User: How does this starting minibinder sit on its target, a gluconokinase from Actinomycetes?

Target: MGIDHVVVMGVSGVGKSSVGPRLASHLGWTFADADDFHPAANIAKMSAGIPLTTADRAPWLETVRAWMAEAAPGTGTVVACSALRREYRNVLSSAGSEVLFVHLHADAETLRRRMQQRDHFMPTDLLDSQIADLEPLHESETGLTVDAADDLETVLVNLFNRIDTRTTTPEMQVNA

Starting design: MTEEELEKIKKELREMIEFAEKRGADMSELKDLLENGTDEQLKKFHKNFNYYKGMFKRSQKLYQ

Co-folded model of the target and the binder:
């Protein structure tokens, strides 16, 4: 069996919430944004600039994992989640048979420029903190990195081509 | 910062605290900010909250 879940990961502002729903539609899968699962206490701490602890993150990550694992038969999931540390990815990867991590990458200057063009700025401290927290995908992890500096449609075309190649099963091809 | 702006910020913080406490969270650190926070700390909270506002609204829907 092929990949049955995708986590679209990366720092805030990189485009996870733009890419994720489009990828889910492309695959015929269900989408969720992991940030929607944060309890209000976590959101309050983040708003106050108070770092989340392991204890704060654990129930949040478990809720996301459980949502992924409870997908209807015959349907995979796509989740937008920063998933910046390998420890977090390990929790999510336990949701199913095979979870693919898609890392959307753009350098900090590109991200700052994008956020300045929006009505709601990401706090500068948040972006720098997330860049510092990011542990690159390890070679033992099932993942790929996509350049998200391009416009959304270009990013999507590149992603879909790479995803289709990795999710190609006999059923998706004429002679499969 | 005007008194009106300060009260708006405190109202936002109170709403978050109240919602989370009803669901069992320990909001001691946020209560300390509400009661003892400097204007600078409360302005920073408000700036960050504007970024997270949509997320908080969606969390309220999920955990009602």
């Amino acid at each position: 069996m092929g990949i049955d879940h995708v986590v679209v990961m990366g720092v805030s502002g990189v485009g996870k919430s733009s890419v994720g729903p489009r990828l889910a539609s492309h695959l015929g899968w269900t989408f969720a944004d992991a940030d929607d699962f944060h309890p209000a206490a976590n959101i309050a701490k983040m708003s106050a600039g108070i770092p989340l602890t392991t204890a704060d993150r654990a129930p949040w990550l478990e809720t996301v994992r459980a949502w992924m694992a409870e997908a209807a038969p015959g349907t995979g999931t796509v989740v937008a989640c920063s998933a910046l540390r390998r420890e977090y990815r390990n929790v999510l990867s336990s949701a199913g048979s095979e979870v693919l991590f898609v890392h959307l990458h753009a350098d900090a200057e590109t991200l700052r420029r994008r956020m300045q063009q929006r009505d709601h700025f990401m706090p500068t401290d948040l972006l720098d903190s997330q860049i510092a927290d990011l542990e690159p995908l390890h070679e033992s992890e099932t993942g790929l990195t996509v350049d998200a500096a391009d416009d959304l449609e270009t990013v999507l075309v590149n992603l879909f081509n790479r995803i289709d190649t990795r999710t190609t099963t006999p059923e998706m091809q004429v002679n499969a | 910062m005007t008194e009106e702006e300060l009260e708006k910020i405190k109202k936002e913080l109170r709403e978050m605290i109240e919602f989370a406490e009803k669901r069992g969270a320990d909001m001691s650190e946020l209560k300390d900010l509400l009661e003892n926070g400097t204007d600078e700390q409360l302005k920073k909270f408000h700036k960050n909250f504007n970024y997270y506002k949509g997320m908080f609204k969606r969390s309220q829907k999920l955990y009602q």

Advisor: The structures and outcomes I describe are computed, not measured, and real binding may differ.

The binder's third helix supplies most of the interface. Its Phe45, Tyr52, Met55 and Phe56 lie along the target's helical stretch from Ala40 to Ala48, while its Ser59 and Tyr63 hydrogen-bond to the target backbone around His38. Binder Lys44 and Arg58 form salt bridges with target Asp125 and Asp36, respectively. The first two helices add nonpolar packing and a salt bridge from binder Glu29 to target Lys45.

User: What do the binder mutations Leu30Met, Phe49Tyr and Leu62Glu do?

Advisor: Computed binding goes down sharply. Residue 30 shifts from target Ala44 and Lys45 to Ala48 and Ile50, while residue 49 still only grazes target Ser47. Glu62 gives up leucine's packing on target Phe37 and sits near target Asp36, plausibly a poor place for another negative charge. Binder Ser59 and Tyr63 also lose their hydrogen bonds to the target backbone.

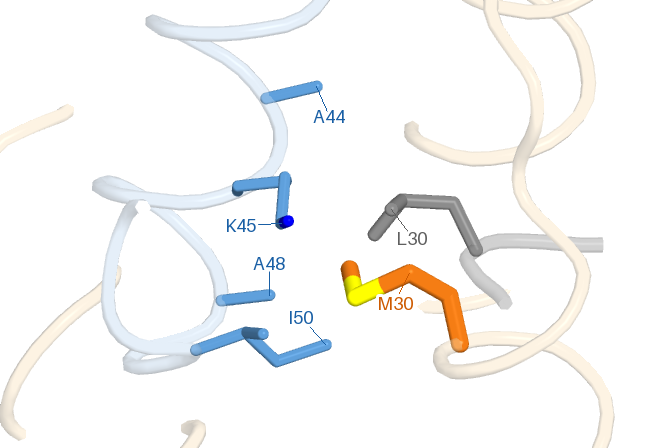
Leu30Met is shown with the old side chain gray, the new one orange, and target Ala44, Lys45, Ala48 and Ile50 blue. Dashes in these pictures mark polar contacts in a single prediction; the text counts only contacts that most of the models share.

User: What about Glu29Asp with Phe49Leu?

Advisor: This variant is predicted to bind worse than the start. Asp29 still touches target Ile50 but loses the salt bridge to target Lys45, probably because aspartate has a shorter reach. Leu49 rests more firmly on target Ser47 than phenylalanine does.

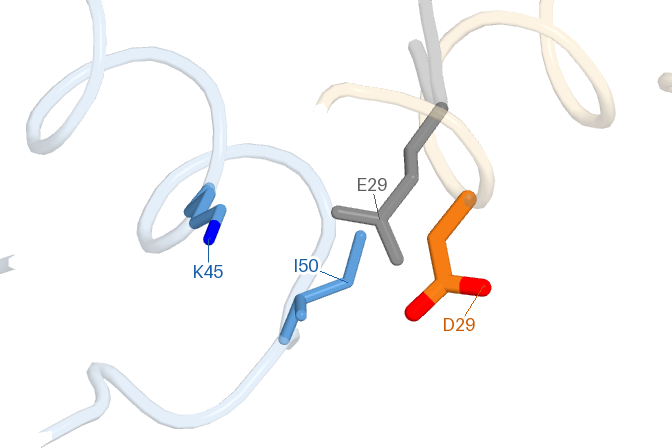
Glu29Asp appears beside target Lys45 and Ile50.

User: And Ala25Ile, Phe45Asp and Tyr52Met?

Advisor: The predicted effect is strongly negative, and the binder has no reliable placement. In the start, Phe45 covers target Ser47 and Ala48, Tyr52 covers target Met46 and Ser47, and Ala25 only brushes the target. Removing both rings may cost important packing, but the new contacts are unknown.

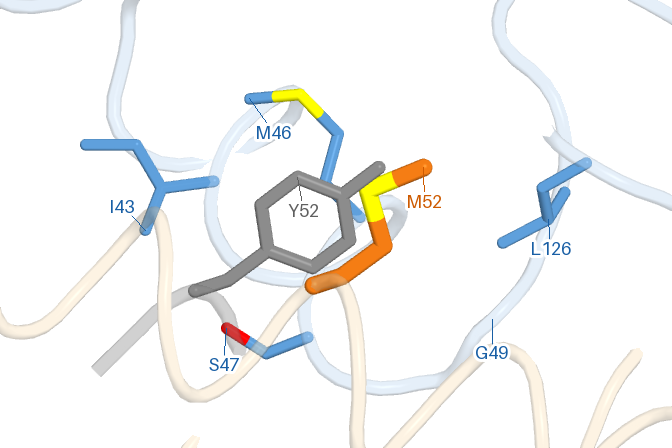
Tyr52Met is drawn with target Ile43, Met46, Ser47 and Leu126.

User: How does Phe19Leu with Phe45Gln fare?

Advisor: It is predicted to bind much worse, with no trustworthy pose. The mutations remove the rings lying against target Ala40 and against target Ser47 and Ala48. Glutamine is neutral, so if position 45 is responsible, the trouble goes beyond added charge.

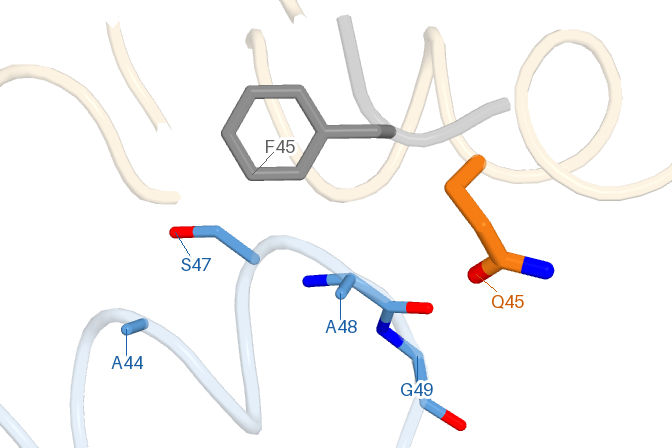
Phe45Gln is shown with target Ala44, Ser47, Ala48 and Gly49.

User: What happens with Phe45Glu and Tyr63Phe?

Advisor: Computed binding falls steeply, and the pose is again uncertain. Phe63 lacks the hydroxyl that tyrosine probably uses to bond to the backbone of target Phe37. Glu45 is another polar replacement for a packing ring, which casts suspicion on that position without isolating it.

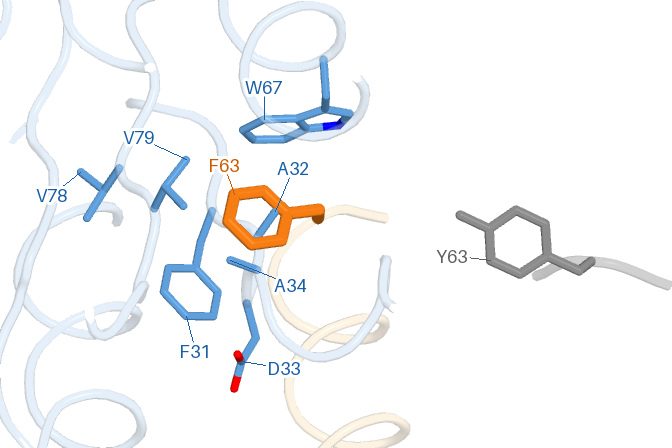
Tyr63Phe, with the variant laid onto the earlier pose, appears with target Phe31, Asp33 and Trp67.

User: What about Lys44Asn and Asn50Asp?

Advisor: Computed binding goes up, and this variant becomes the running best. Lys44's salt bridge to target Asp125 disappears, leaving Asn44 just brushing target Ser47. Position 50 has no steady target contact before or after. The contacts don't explain the gain, though that salt bridge appears dispensable.

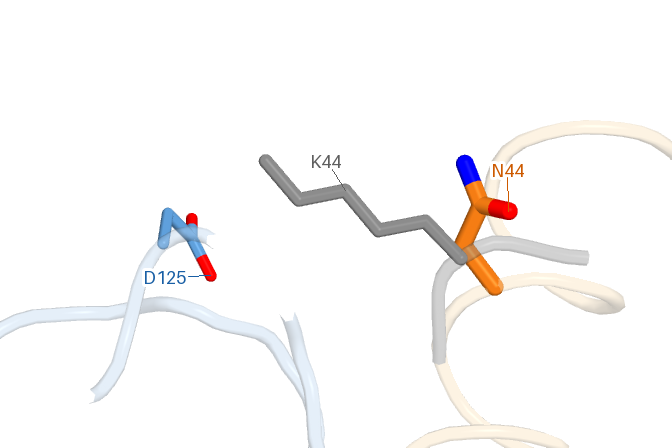
Lys44Asn is drawn with target Asp125.

User: Carrying those forward, what do Ala20Glu and Asp39Leu do?

Advisor: The predicted effect is negative. Where Ala20 simply touches target Ala41, Glu20 hydrogen-bonds to the backbone of target Ala40 and Ala41, but binder Leu30 loses contact with target Lys45. Position 39 stays off the interface, so any cost from leucine would presumably be indirect.

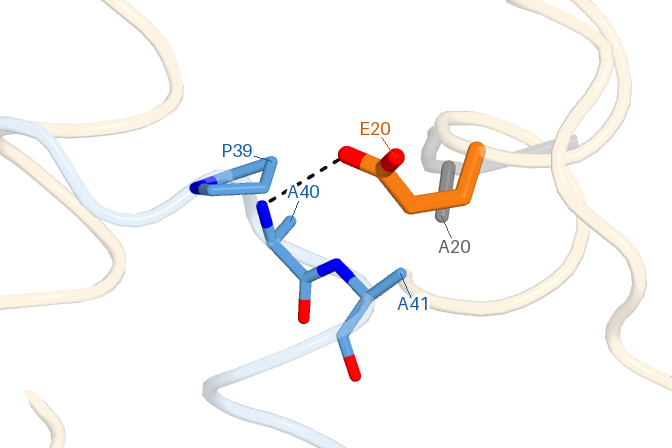
Ala20Glu appears with target Pro39, Ala40 and Ala41.

User: And Ala20Asn with Tyr52Met?

Advisor: This pair is predicted to bind far worse. Asn20 gains a hydrogen bond to the backbone of target Ala41. Met52 stays on target Met46 but trades Ser47 for Ile43, which binder Met16 no longer touches. A flexible methionine may substitute poorly for tyrosine's broad, rigid ring.

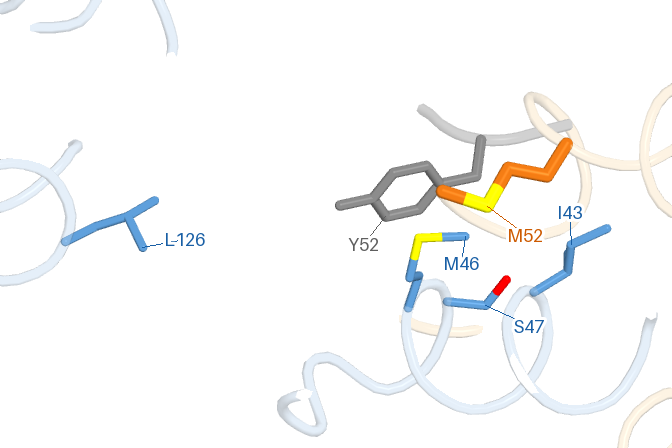
Tyr52Met is shown among target Ile43, Met46, Ser47 and Leu126.

User: How about Glu29Asp, Phe49Tyr and Arg58Lys?

Advisor: Computed binding drops a long way. Asp29 again lacks the salt bridge to target Lys45 and now scarcely reaches target Ile50, while Tyr49 loosens the contact with target Ser47. Lys58 preserves the salt bridge to target Asp36, so the visible losses lie at the other two positions.

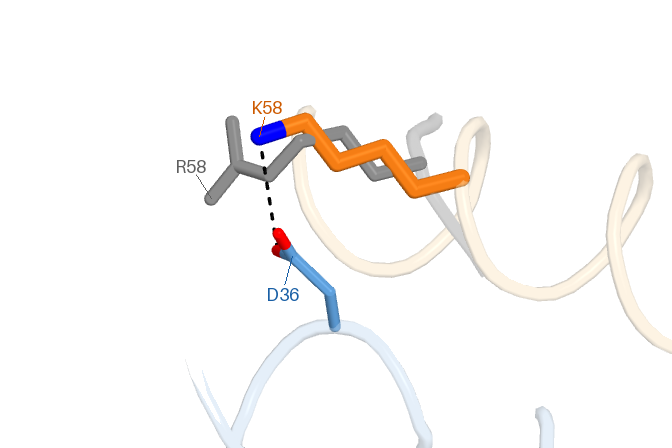
Arg58Lys is drawn beside target Asp36.

User: What do Met16Lys and Ser59Met do?

Advisor: Their predicted effect is strongly negative, with no dependable pose. Met16 normally lies on target Ile43 and Ala44, a nonpolar patch unlikely to welcome lysine's charge. Methionine at 59 adds bulk and removes the hydroxyl where serine bonds to the backbone of target His38. Either could be responsible.

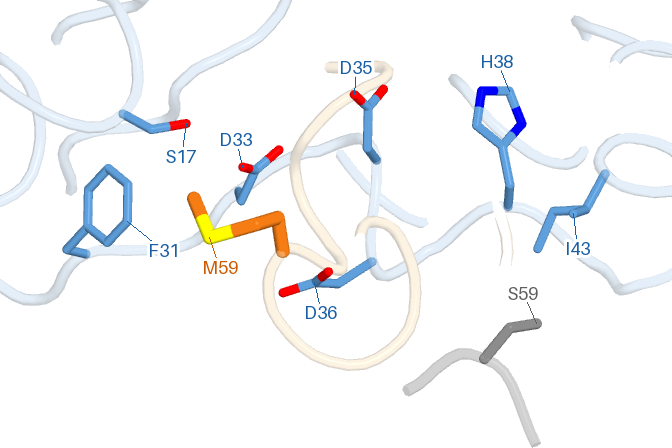
Ser59Met, with the variant laid onto the earlier pose, appears with target Asp35, Asp36, His38 and Ile43.

User: And Phe19Trp with Arg58Pro?

Advisor: The variant is predicted to bind much worse and cannot be placed confidently. Tryptophan enlarges a ring that rests on target Ala40. Proline removes the charge that pairs with target Asp36 and, lacking a backbone NH, may distort the binder's third helix.

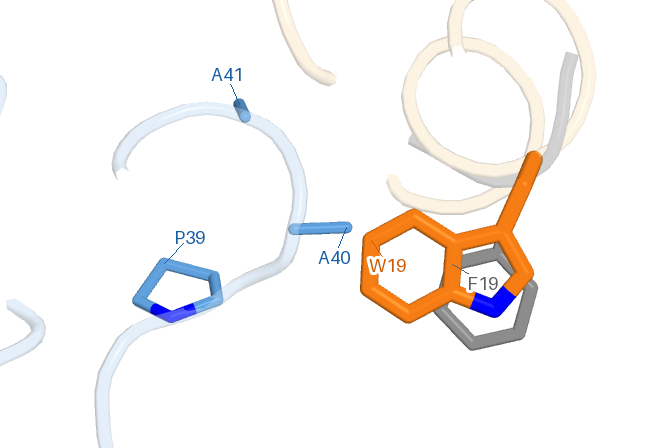
Phe19Trp, with the variant laid onto the earlier pose, appears with target Pro39, Ala40 and Ala41.

User: What about Glu12Leu, Gly37Ala and Leu62Val?

Advisor: This variant is predicted to bind better, so all three enter the running best. Val62 keeps the nonpolar contact with target Phe37, while binder positions 12 and 37 remain off the interface. Binder Tyr52 gains a hydrogen bond to the backbone of target Met46, and binder Tyr63 reaches target His38. These gains may offset losses that include Glu29's salt bridge to target Lys45, but no single mutation can take the credit.

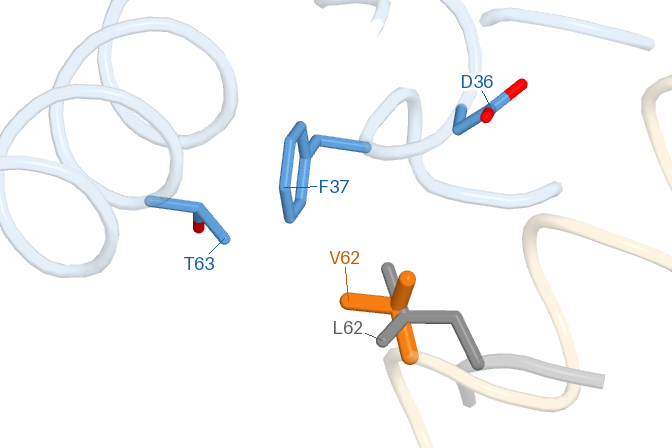
Leu62Val is shown with target Asp36, Phe37 and Thr63.

User: How do Arg58Lys and Ser59Gln fare?

Advisor: Computed binding goes down markedly. Lys58 still pairs with target Asp36, but Gln59 exchanges serine's hydrogen bond to target His38 for contact with target Ile43. Binder Tyr52 and Tyr63 lose their bonds to the target backbone, and Val62 leaves target Phe37. The longer glutamine may push its neighbors out of position.

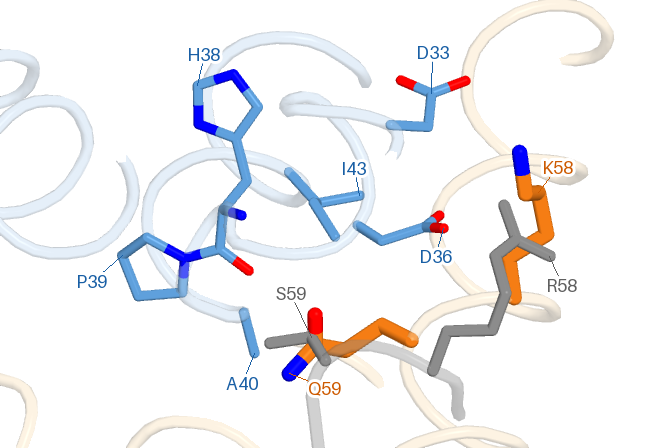
Ser59Gln and Arg58Lys appear with target Asp36, His38, Ala40 and Ile43.

User: And Leu33Asn with Arg58Leu?

Advisor: Predicted binding is about the same, so neither is kept. Asn33 loses leucine's contact with target Ile50, and Leu58 touches target Asp36 without a salt bridge. New contacts, including a hydrogen bond from binder Ser59 to the backbone of target Ala40, may compensate. A positive charge at 58 seems optional.

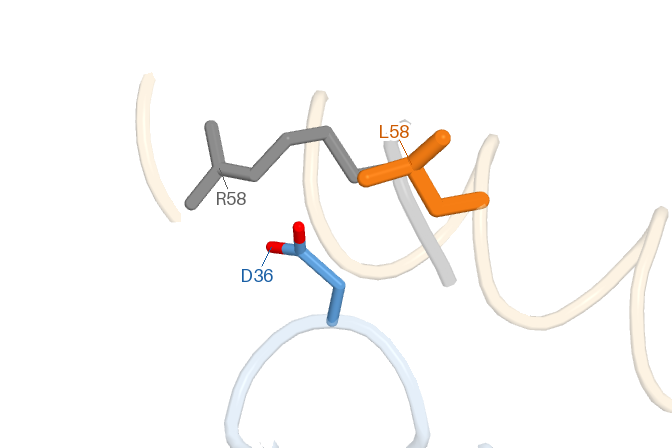
Arg58Leu is drawn beside target Asp36.

User: What happens with Ala20Glu and Met27Ser?

Advisor: The predicted effect is positive, making this the running best. Residue 20 moves from target Ala41 to Ala40, and Ser27 gives up methionine's contact with target Ala41. Binder Glu29 regains its salt bridge to target Lys45, though it also nears the like-charged target Asp56. Binder Met16 and Leu30 leave target Ala44, suggesting that the first two helices resettle. Since Ala20Glu accompanies a predicted loss alongside Asp39Leu, its value may depend on context.

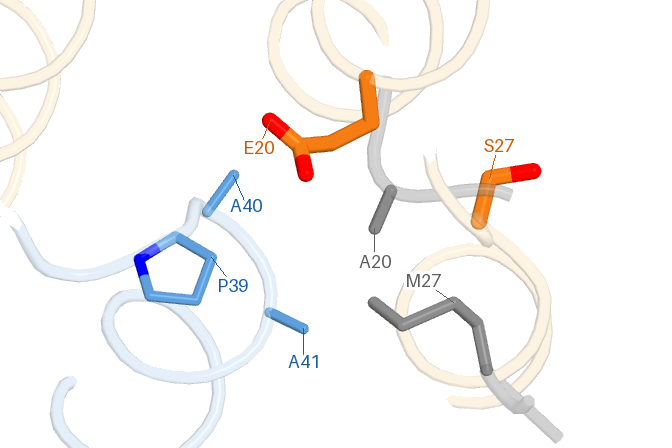
Ala20Glu and Met27Ser are shown with target Pro39, Ala40 and Ala41.

User: What about Leu13Val and Gln41Ile?

Advisor: Computed binding is essentially unchanged, and the running best stands. Val13 loses a faint contact with target Ala44, and Ile41 keeps target Ala48 but not Ile50. Binder Glu20 gains a hydrogen bond to the backbone of target Ala40, perhaps balancing those losses.

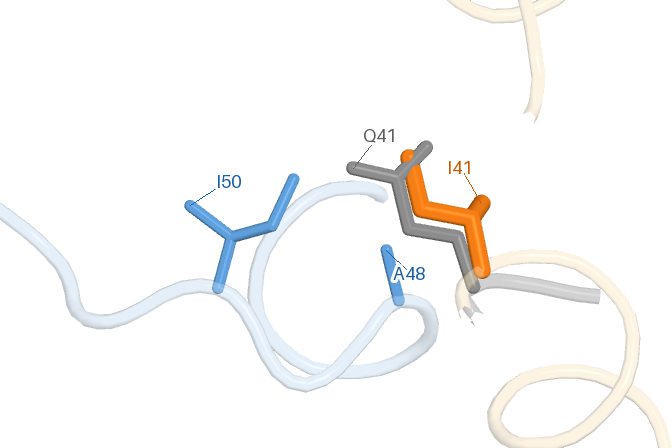
Gln41Ile appears with target Ala48 and Ile50.

User: And Glu20Ala with Arg23Gln?

Advisor: This variant is predicted to bind worse. Residue 20 returns from target Ala40 to Ala41. Whereas Arg23 only grazes target Pro39, Gln23 rests against it and bonds to the backbone of target Ala40. Binder Met16 and Leu30 move back to target Ala44, so the loss may reflect a reversal of the earlier resettling.

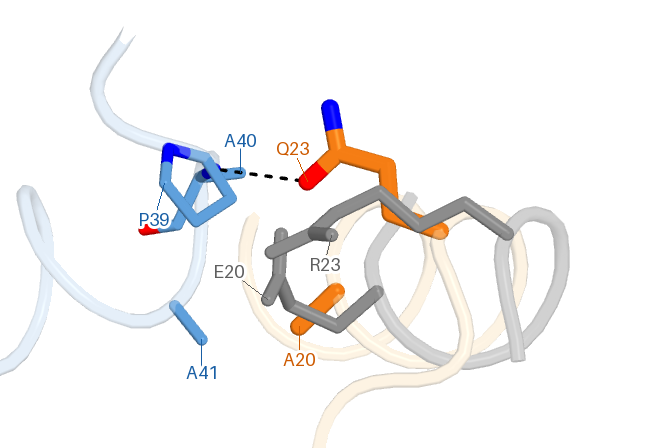
Glu20Ala and Arg23Gln, with the old binder laid onto the new pose, appear with target Pro39, Ala40 and Ala41.

User: What do Leu30Val, Phe45Lys and Ser59Gln do?

Advisor: Computed binding goes down heavily. Residue 30 trades target Ala40 for Ala44. Lys45 touches target Ala48 and Gly49, losing phenylalanine's packing on target Ala44 and Ser47 and a backbone-to-backbone hydrogen bond with that serine. Gln59 keeps the bond to target His38 this time, so any harm common to the substitutions at 59 more likely comes from bulk.

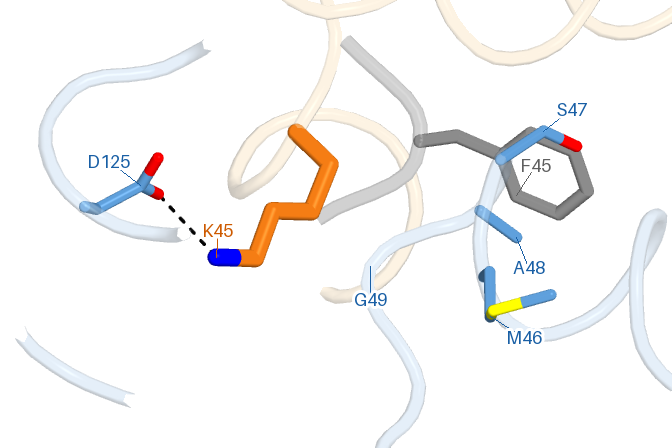
Phe45Lys, with the old binder laid onto the new pose, appears with target Ser47, Ala48 and Gly49.

User: Which design is best overall?

Advisor: The one carrying Glu12Leu, Ala20Glu, Met27Ser, Gly37Ala, Lys44Asn, Asn50Asp and Leu62Val. It is predicted to bind far better than the start, with a confidently modelled interface.

Final design: MTEEELEKIKKLLREMIEFEEKRGADSSELKDLLENATDEQLKNFHKNFDYYKGMFKRSQKVYQ

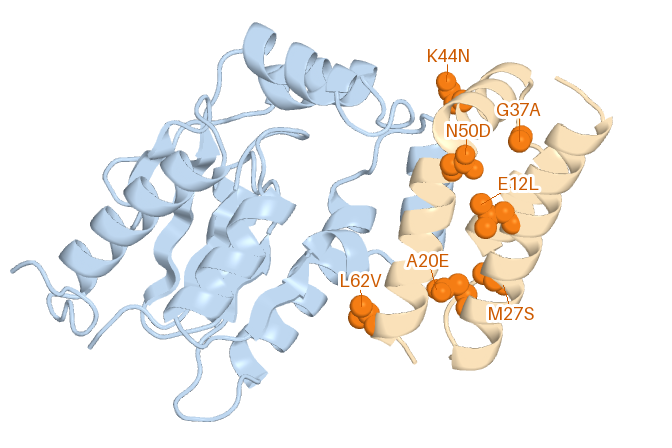
The whole final complex shows the target in pale blue and the binder in pale orange, with side chains that differ from the start as orange spheres.

User: So what does this target want from a binder?

Advisor: The predictions favor nonpolar cover for the target helix from Ala40 to Ala48. The binder supplies it through aromatic Phe45, Tyr52 and Phe56, supported by Met16, Leu30, Leu33 and Met55. Around target Phe37 and His38, they favor a small hydrogen-bonding serine at binder position 59, a nonpolar residue at 62 and tyrosine at 63.

At the edges, the favored binder has Asn44 bonding to the backbone of target Ala48, Glu20 together with Ser27, and glutamate rather than aspartate at 29. Individual salt bridges appear negotiable, and extra hydrogen bonds do not guarantee better computed binding.

Because every variant combines mutations, these preferences are inferences. With that caveat, the predictions argue against giving the binder polar or charged residues at 45, methionine at 52 or larger side chains at 59, and more tentatively against lysine at 16, glutamate at 62 or proline in the third helix.